The target is a methyltransferase FkbM domain-containing protein from Alphaproteobacteria. Its site combines a largely hydrophobic helical surface with a cluster of acidic side chains on neighboring strands and loops.

Target sequence: MNRRHIQFGEQDVALCGREGDSYFDHAAPDAPFAFAMRALPDGAVVFDVGSNIGMTAVVAAKSGASRVYAFEPDPSVFPFLLETIKANAAAVNAYNIALGAEERSLSFFSNPDSASASHLVTGDTLGHSPTGTVEMSTFDAFVKSHRIEAIDFIKIDVEGFEIDVLQGARDTIARFKPSLLVEFNAFTMVGFRDINPRDLLRLLREVFPYVYRFKDGQPQLIDSDGAALAFIHDNLVSAGCVDDLYCAFRPNSSSMN

Starting minibinder, 81 residues: RRFRRWRRRRRNGEGNEEEGEEFFLQLIERLEERLEENPDDEKVSRTLEKLLEILAEYVAEHGHPSSPNAKAIERLLEVLE

Predicted starting complex, target first:
Amino acid sequence: MNRRHIQFGEQDVALCGREGDSYFDHAAPDAPFAFAMRALPDGAVVFDVGSNIGMTAVVAAKSGASRVYAFEPDPSVFPFLLETIKANAAAVNAYNIALGAEERSLSFFSNPDSASASHLVTGDTLGHSPTGTVEMSTFDAFVKSHRIEAIDFIKIDVEGFEIDVLQGARDTIARFKPSLLVEFNAFTMVGFRDINPRDLLRLLREVFPYVYRFKDGQPQLIDSDGAALAFIHDNLVSAGCVDDLYCAFRPNSSSMN
Amino acid sequence: RRFRRWRRRRRNGEGNEEEGEEFFLQLIERLEERLEENPDDEKVSRTLEKLLEILAEYVAEHGHPSSPNAKAIERLLEVLE
């Protein structure tokens, strides 16, 4: 187990992981995540869904969050999440479960070359062997069973299962009205899930009154059907099929950037 | 590996658009491979059609395709033929 240090503002963050793992070798806060952390209220309660080795969870804790709930289903990655939390003495509660649309056990495929390329296996795997099993809960079930009383910010990056997480979080989002940073990854939605990328954006625009794309590192409101189409188009043909969207219930400091 | 480094740079406004276009073409190639393995897979075919609809609708709104858009449309049409 190796340790790597990154900087976020004046904060030093220790990351624990396996040398040669693509995420461990290259992980650092990017502009959309940094924007979300600047928008984070002091004392915020944060949910980090798809925490991997804990970079985003620890940065959130060091950015003023009072508590972070971090979720990483991959049993080969989860020990590094725990070690990263420990190395930073971070206020993070970690859970080795997936959040999705229903409660069940699922097969899981771990990518030995990159923890962030791991994914849940649904349906027929046809000649592909899953590497293990994980427990899945819904966001709503987790909130109820753990008596969560505040959620200010949610990060979702689960490699094509973002729609499923959101479907299991309907009551939670309606109740707490958190801000959300969600990965928009047409490669995994289309390539692994046969999901039309428009379905995720439509769901987000139905739930959140404010949805921002990031263009050249800057937030830009998606305020019309034309802007929504342009985002999906740009994601596919220019952005390498991967973007982030920042979603909120109030217009916020994104415009003061 | 290279994709992740490129993605981080792209999100920070530092990326190369030519490399970004390459990843969409790789996605189309992956779907083509799945269709070659199972030519009657209606889910893959519907997905490819939806990608084409997105690109074509964009062209209809903007009056002409960009070079990356035109290349992607041509490739999708070839796969769907």

All structures and binding outcomes here are computed, not measured. Each design mutates the parent sequence, meaning the best so far. Mutations are always in the binder, and residues numbered above 81 are always the target's.

Does Gly20Val+Glu21Ala help binding, hurt it, or make no difference?

Prediction: It hurts greatly. In the parent sequence, both helix 2 positions graze target Val237, and binder Gly20 also lies against Ser238 and Gly240. The mutant has no reliable pose. Branched valine may crowd this close approach, though the lost glutamate could also matter.

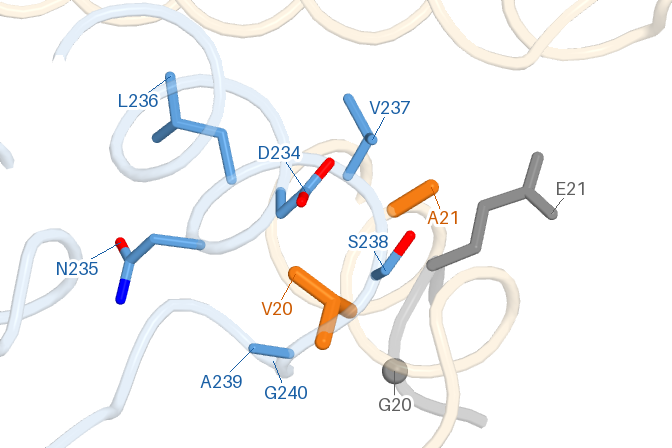
Gly20Val+Glu21Ala on the parent's pose near target Val237, Ser238 and Gly240, with old side chains gray, new ones orange and target residues blue. Dashes in these pictures mark polar contacts in a single prediction; the text goes by what most predictions agree on, which may be fewer bonds.

Is Arg7Ile+Arg8Trp+Tyr58Thr+Glu61Met predicted to be the better binder?

Prediction: No, far worse, with no convincing placement. The original arginines form a salt bridge to Glu183 and a hydrogen bond to the backbone of target His26, while binder Tyr58 and Glu61 rest on Leu229. Both regions change, so no single mutation can be blamed.

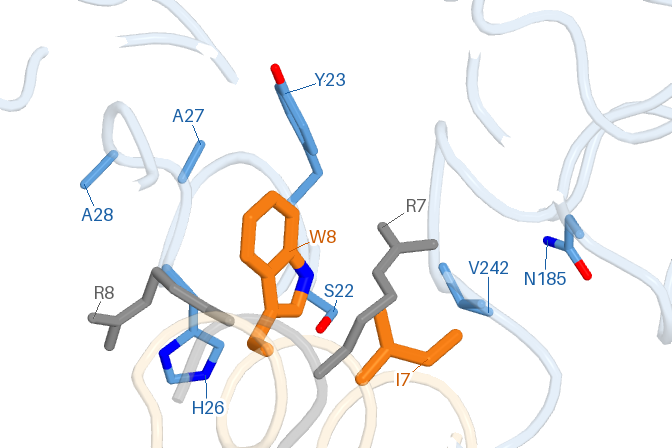
Arg7Ile+Arg8Trp near target His26, Asn185 and Val242.

Is Arg11His+Lys50Ser an upgrade over the parent sequence?

Prediction: Yes, and both mutations carry forward. Histidine gives up the arginine's salt bridges to target Asp30, Glu183 and Asp244, while serine touches Asn196 as lysine does. These contacts do not explain the gain.

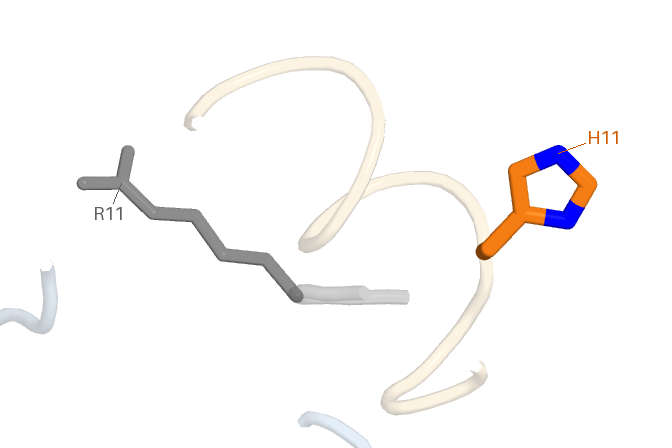
Arg11His, with the old binder overlaid on the new pose.

Does Phe3Tyr+Arg7Lys gain or lose affinity?

Prediction: Neither; modelled affinity is about the same, so the parent sequence stays. Neither position has a steady contact in that parent. Tyrosine adds a hydrogen bond to Asn185 and packing against Phe187, and lysine pairs with Glu183, without evident benefit.

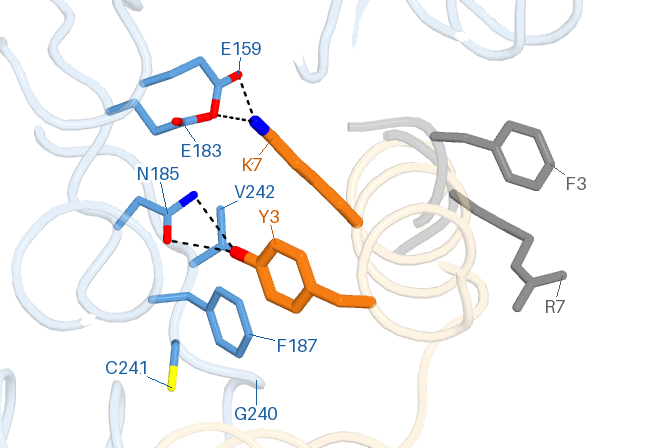
Phe3Tyr+Arg7Lys near target Glu183, Asn185 and Phe187.

How does Phe24Val+Tyr58Leu rate: helpful, harmful or neutral?

Prediction: Very harmful, leaving no dependable pose. Binder Phe24 ordinarily covers Leu236, Val237 and Cys241, and Tyr58 covers Leu229, Ala230 and His233. The replacements are hydrophobic but smaller, so one or both may fill these surfaces poorly.

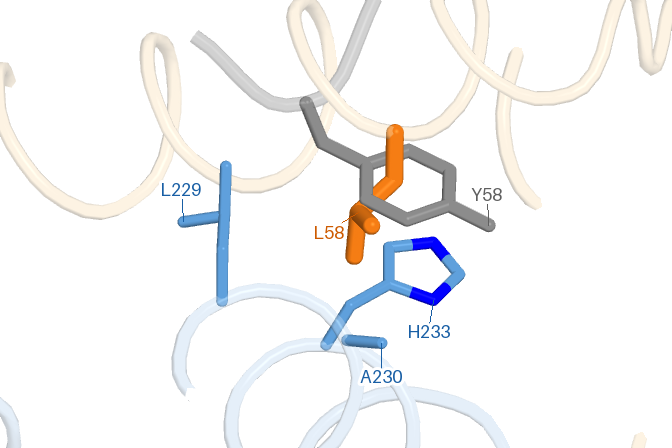
Tyr58Leu beside target Leu229, Ala230 and His233.

Is Glu29Asp+Glu61Lys expected to bind better?

Prediction: No, comparably, and it is set aside. Binder position 29 stays off the target, and position 61 touches Leu229 with either charge, suggesting that charge matters little there. The pose shifts, bringing binder Arg2 against Ser116.

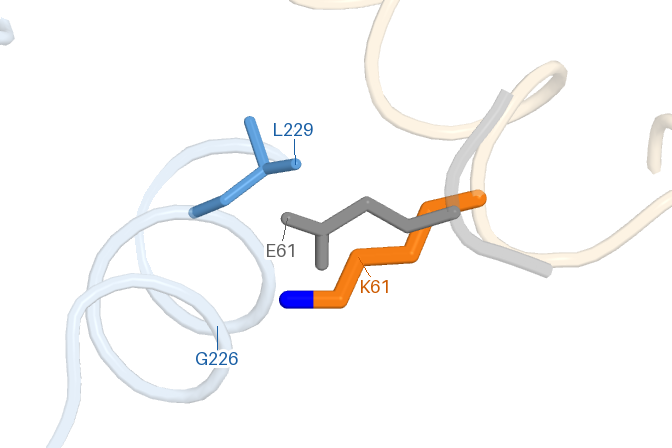
Glu61Lys near target Gly226 and Leu229.

Would Arg5Glu+Glu21Gln+Phe24Met+Leu27Glu be an upgrade?

Prediction: No, a steep downgrade, without a credible pose. Binder positions 5 and 21 have little contact to lose, but Phe24 and Leu27 sit on the hydrophobic surface. Putting a carboxylate where leucine meets Phe187 and Val190 is plausibly costly, although that mutation is not tested alone.

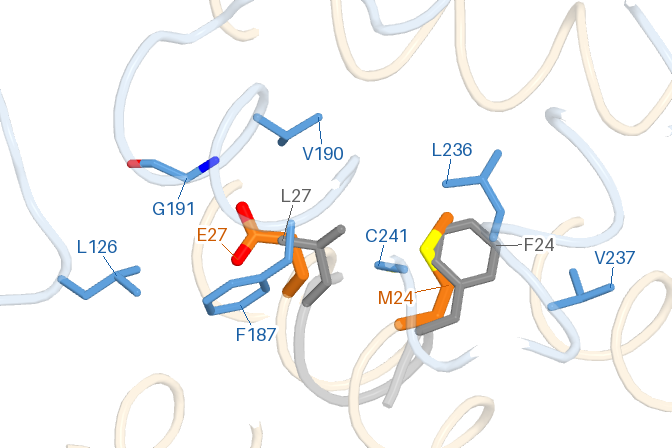
Phe24Met+Leu27Glu near target Phe187, Val190 and Leu236.

Is affinity gained or lost with Phe3Tyr+His11Arg?

Prediction: Expected affinity is conserved, and the parent sequence stands. Two previously unengaged positions reach the target: tyrosine meets Asn185 and Phe187, and arginine pairs with target Asp30, Asp157, Glu183 and Asp244. Binder Arg7 also gains Glu159. The cost of stripping water from these charges may offset the new salt bridges.

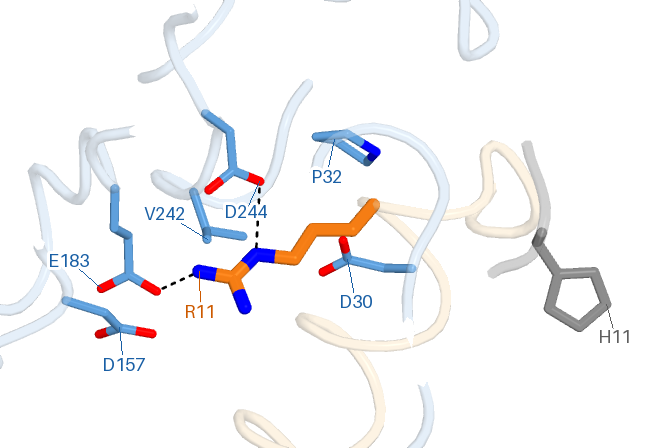
His11Arg among target Asp30, Asp157, Glu183 and Asp244.

Does Arg5Tyr+Leu27Arg+Glu57Asp+Asn69Gln help, hurt or change nothing?

Prediction: It hurts badly. Binder position 27 keeps Phe187 but trades Val190 for Gly240 and Cys241. The pose shifts, and binder Arg34 and Lys43 lose Asp194. Of the other new residues, Tyr5 brushes target His26, Asp57 retains the Arg198 salt bridge, and Gln69 touches His233 without asparagine's hydrogen bond. A charge at position 27 is again a suspect.

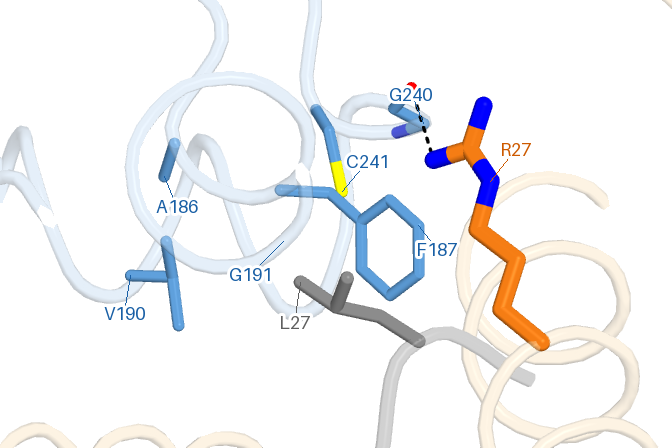
Leu27Arg near target Phe187, Val190, Gly240 and Cys241.

Is Glu17Gln+Gly20Ala+Phe23Val+Phe24Leu predicted to outperform the parent sequence?

Prediction: Yes, and it becomes the new parent. Glutamine turns a glancing contact into a hydrogen bond with the Val237 backbone, and alanine settles against Ser238. Valine extends position 23's contacts from Gly240 to Phe187 and Cys241, while leucine keeps Leu236 and Val237. Elsewhere, binder Ser50 hydrogen-bonds to Asn196 and Pro68 meets Val237. Together, the mutations may let helix 2 fit more closely.

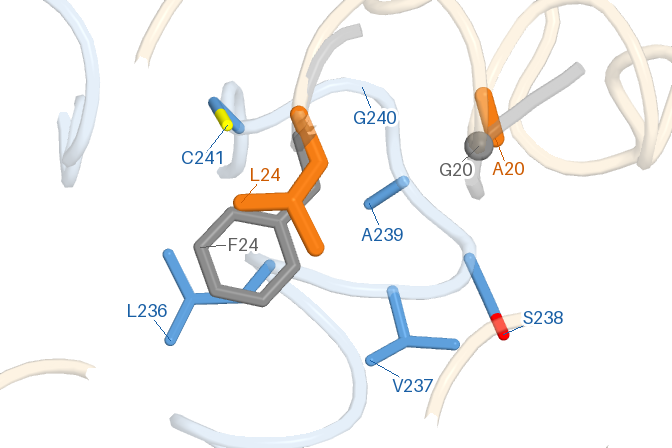
Gly20Ala+Phe24Leu beside target Leu236, Val237 and Ser238.

Is Arg7Lys+His11Arg an upgrade for binding?

Prediction: Yes, and both mutations are kept. Lysine preserves position 7's salt bridges to Asp157, Glu159 and Glu183 and adds packing against Val242. Position 11 goes from no steady contact to pairing with target Asp30, Glu183 and Asp244, and binder Phe3, Arg4 and Arg10 also gain contacts. Each mutation appears earlier in a neutral design with Phe3Tyr, so the benefit may depend on their pairing or on the remodelled helix 2.

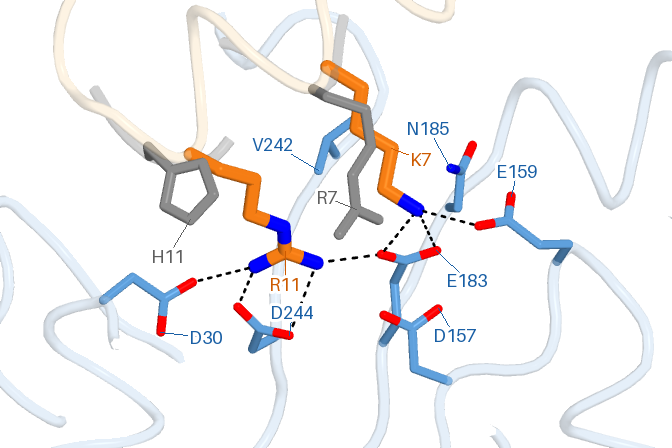
Arg7Lys+His11Arg among target Asp30, Asp157, Glu159, Glu183 and Asp244.

Does Trp6Tyr+Arg10Phe raise or lower affinity?

Prediction: Neither; computed affinity holds, and the parent sequence remains. Position 6 loses its hold on Gly240. Phenylalanine lies against Ala239 and Gly240, giving up arginine's backbone hydrogen bonds and Asp243 salt bridge. Its nonpolar packing, with new contacts from binder Ala20 and Leu31, may compensate.

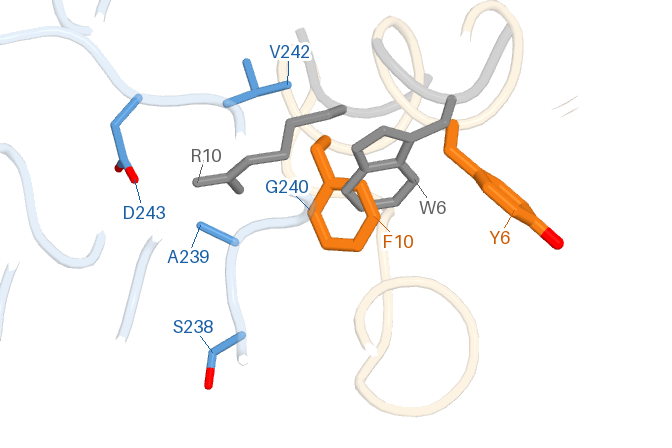
Trp6Tyr+Arg10Phe near target Ala239, Gly240 and Asp243.

Is Arg10Ala+Asn69Val helpful, harmful or neutral?

Prediction: Severely harmful. Alanine loses arginine's contacts with Ala239, Val242 and Asp243, and valine cannot make asparagine's hydrogen bond to His233. Since a design with phenylalanine at position 10 is tolerated, the cause may be lost bulk there, the missing bond at position 69, or both.

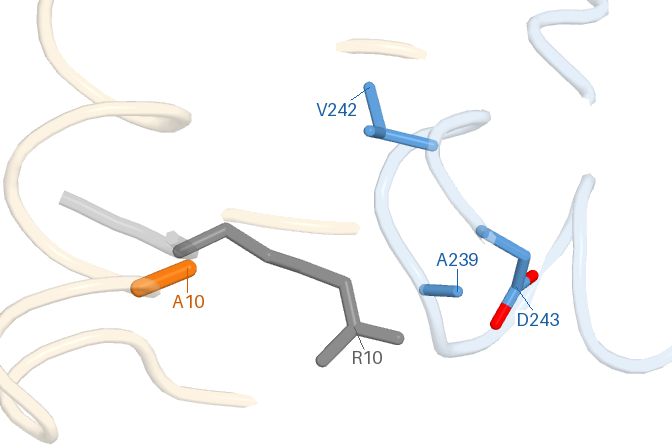
Arg10Ala beside target Ala239, Val242 and Asp243.

Should Leu55Phe+Tyr58Phe make the better binder?

Prediction: No, a worse one. Position 55 goes from light contact to packing against His233, Leu236 and Val237, and position 58 keeps its partners, but binder Val23 loses Cys241. Crowding or the missing tyrosine hydroxyl could be responsible; the contacts do not settle it.

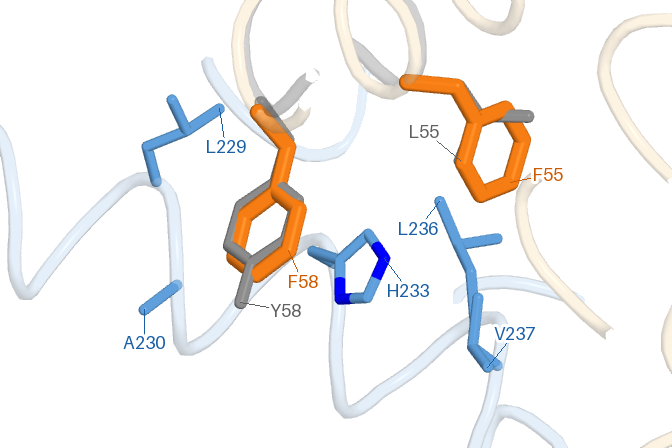
Leu55Phe+Tyr58Phe near target Leu229, His233 and Val237.

Does Phe3Tyr+Lys43Arg upgrade the parent sequence?

Prediction: No, it is a sideways move and is not kept. Packing against Asn185 becomes a hydrogen bond at position 3, and packing against Asp194 becomes a salt bridge at position 43. Tyrosine also trades Val242 for Thr188. The new polar bonds may merely replace bonds to water.

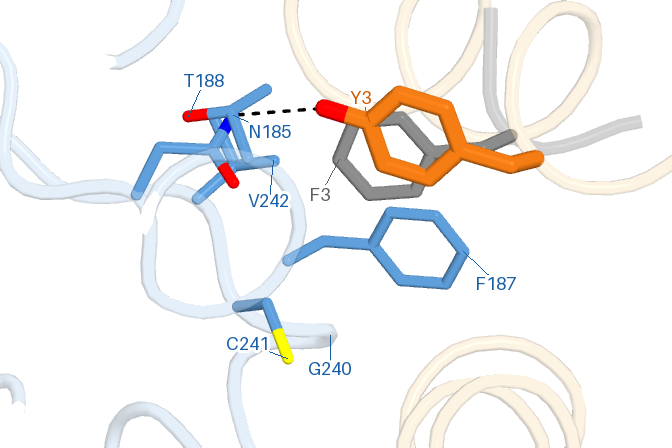
Phe3Tyr near target Asn185, Phe187 and Thr188.

The best design overall comes from the Arg7Lys+His11Arg step and is predicted to bind far better than the start. It carries Arg7Lys+Glu17Gln+Gly20Ala+Phe23Val+Phe24Leu+Lys50Ser, with position 11 back to arginine.

Final sequence: RRFRRWKRRRRNGEGNQEEAEEVLLQLIERLEERLEENPDDEKVSRTLESLLEILAEYVAEHGHPSSPNAKAIERLLEVLE

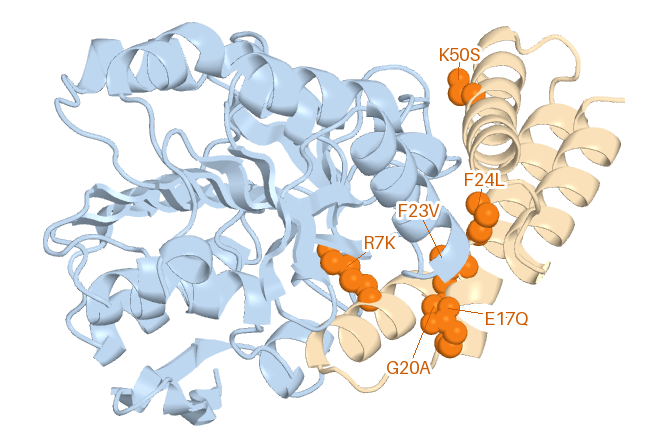
The final complex, with the target pale blue, the binder pale orange and side chains that differ from the start as orange spheres.

What does this target want from a binder?

The predictions favor a basic helix 1, with binder Lys7 and Arg11 facing the acidic cluster around Glu183 and a large side chain at position 10. On helix 2, they favor Gln17 bonding to the target backbone, a small residue at position 20, and aliphatic Val23, Leu24 and Leu27 over Phe187, Val190 and Leu236. Binder Leu51, Ile54 and Tyr58 extend that packing, flanked by polar links from Arg34 to Asp194, Ser50 to Asn196, Glu57 to Arg198 and Asn69 to His233.

They disfavor designs with valine at position 20, a charge at 27, phenylalanine at 55, or replacements for Tyr58 or Asn69, though each warning rests on combined mutations. Extra hydrogen bonds or salt bridges do not by themselves ensure better predicted binding.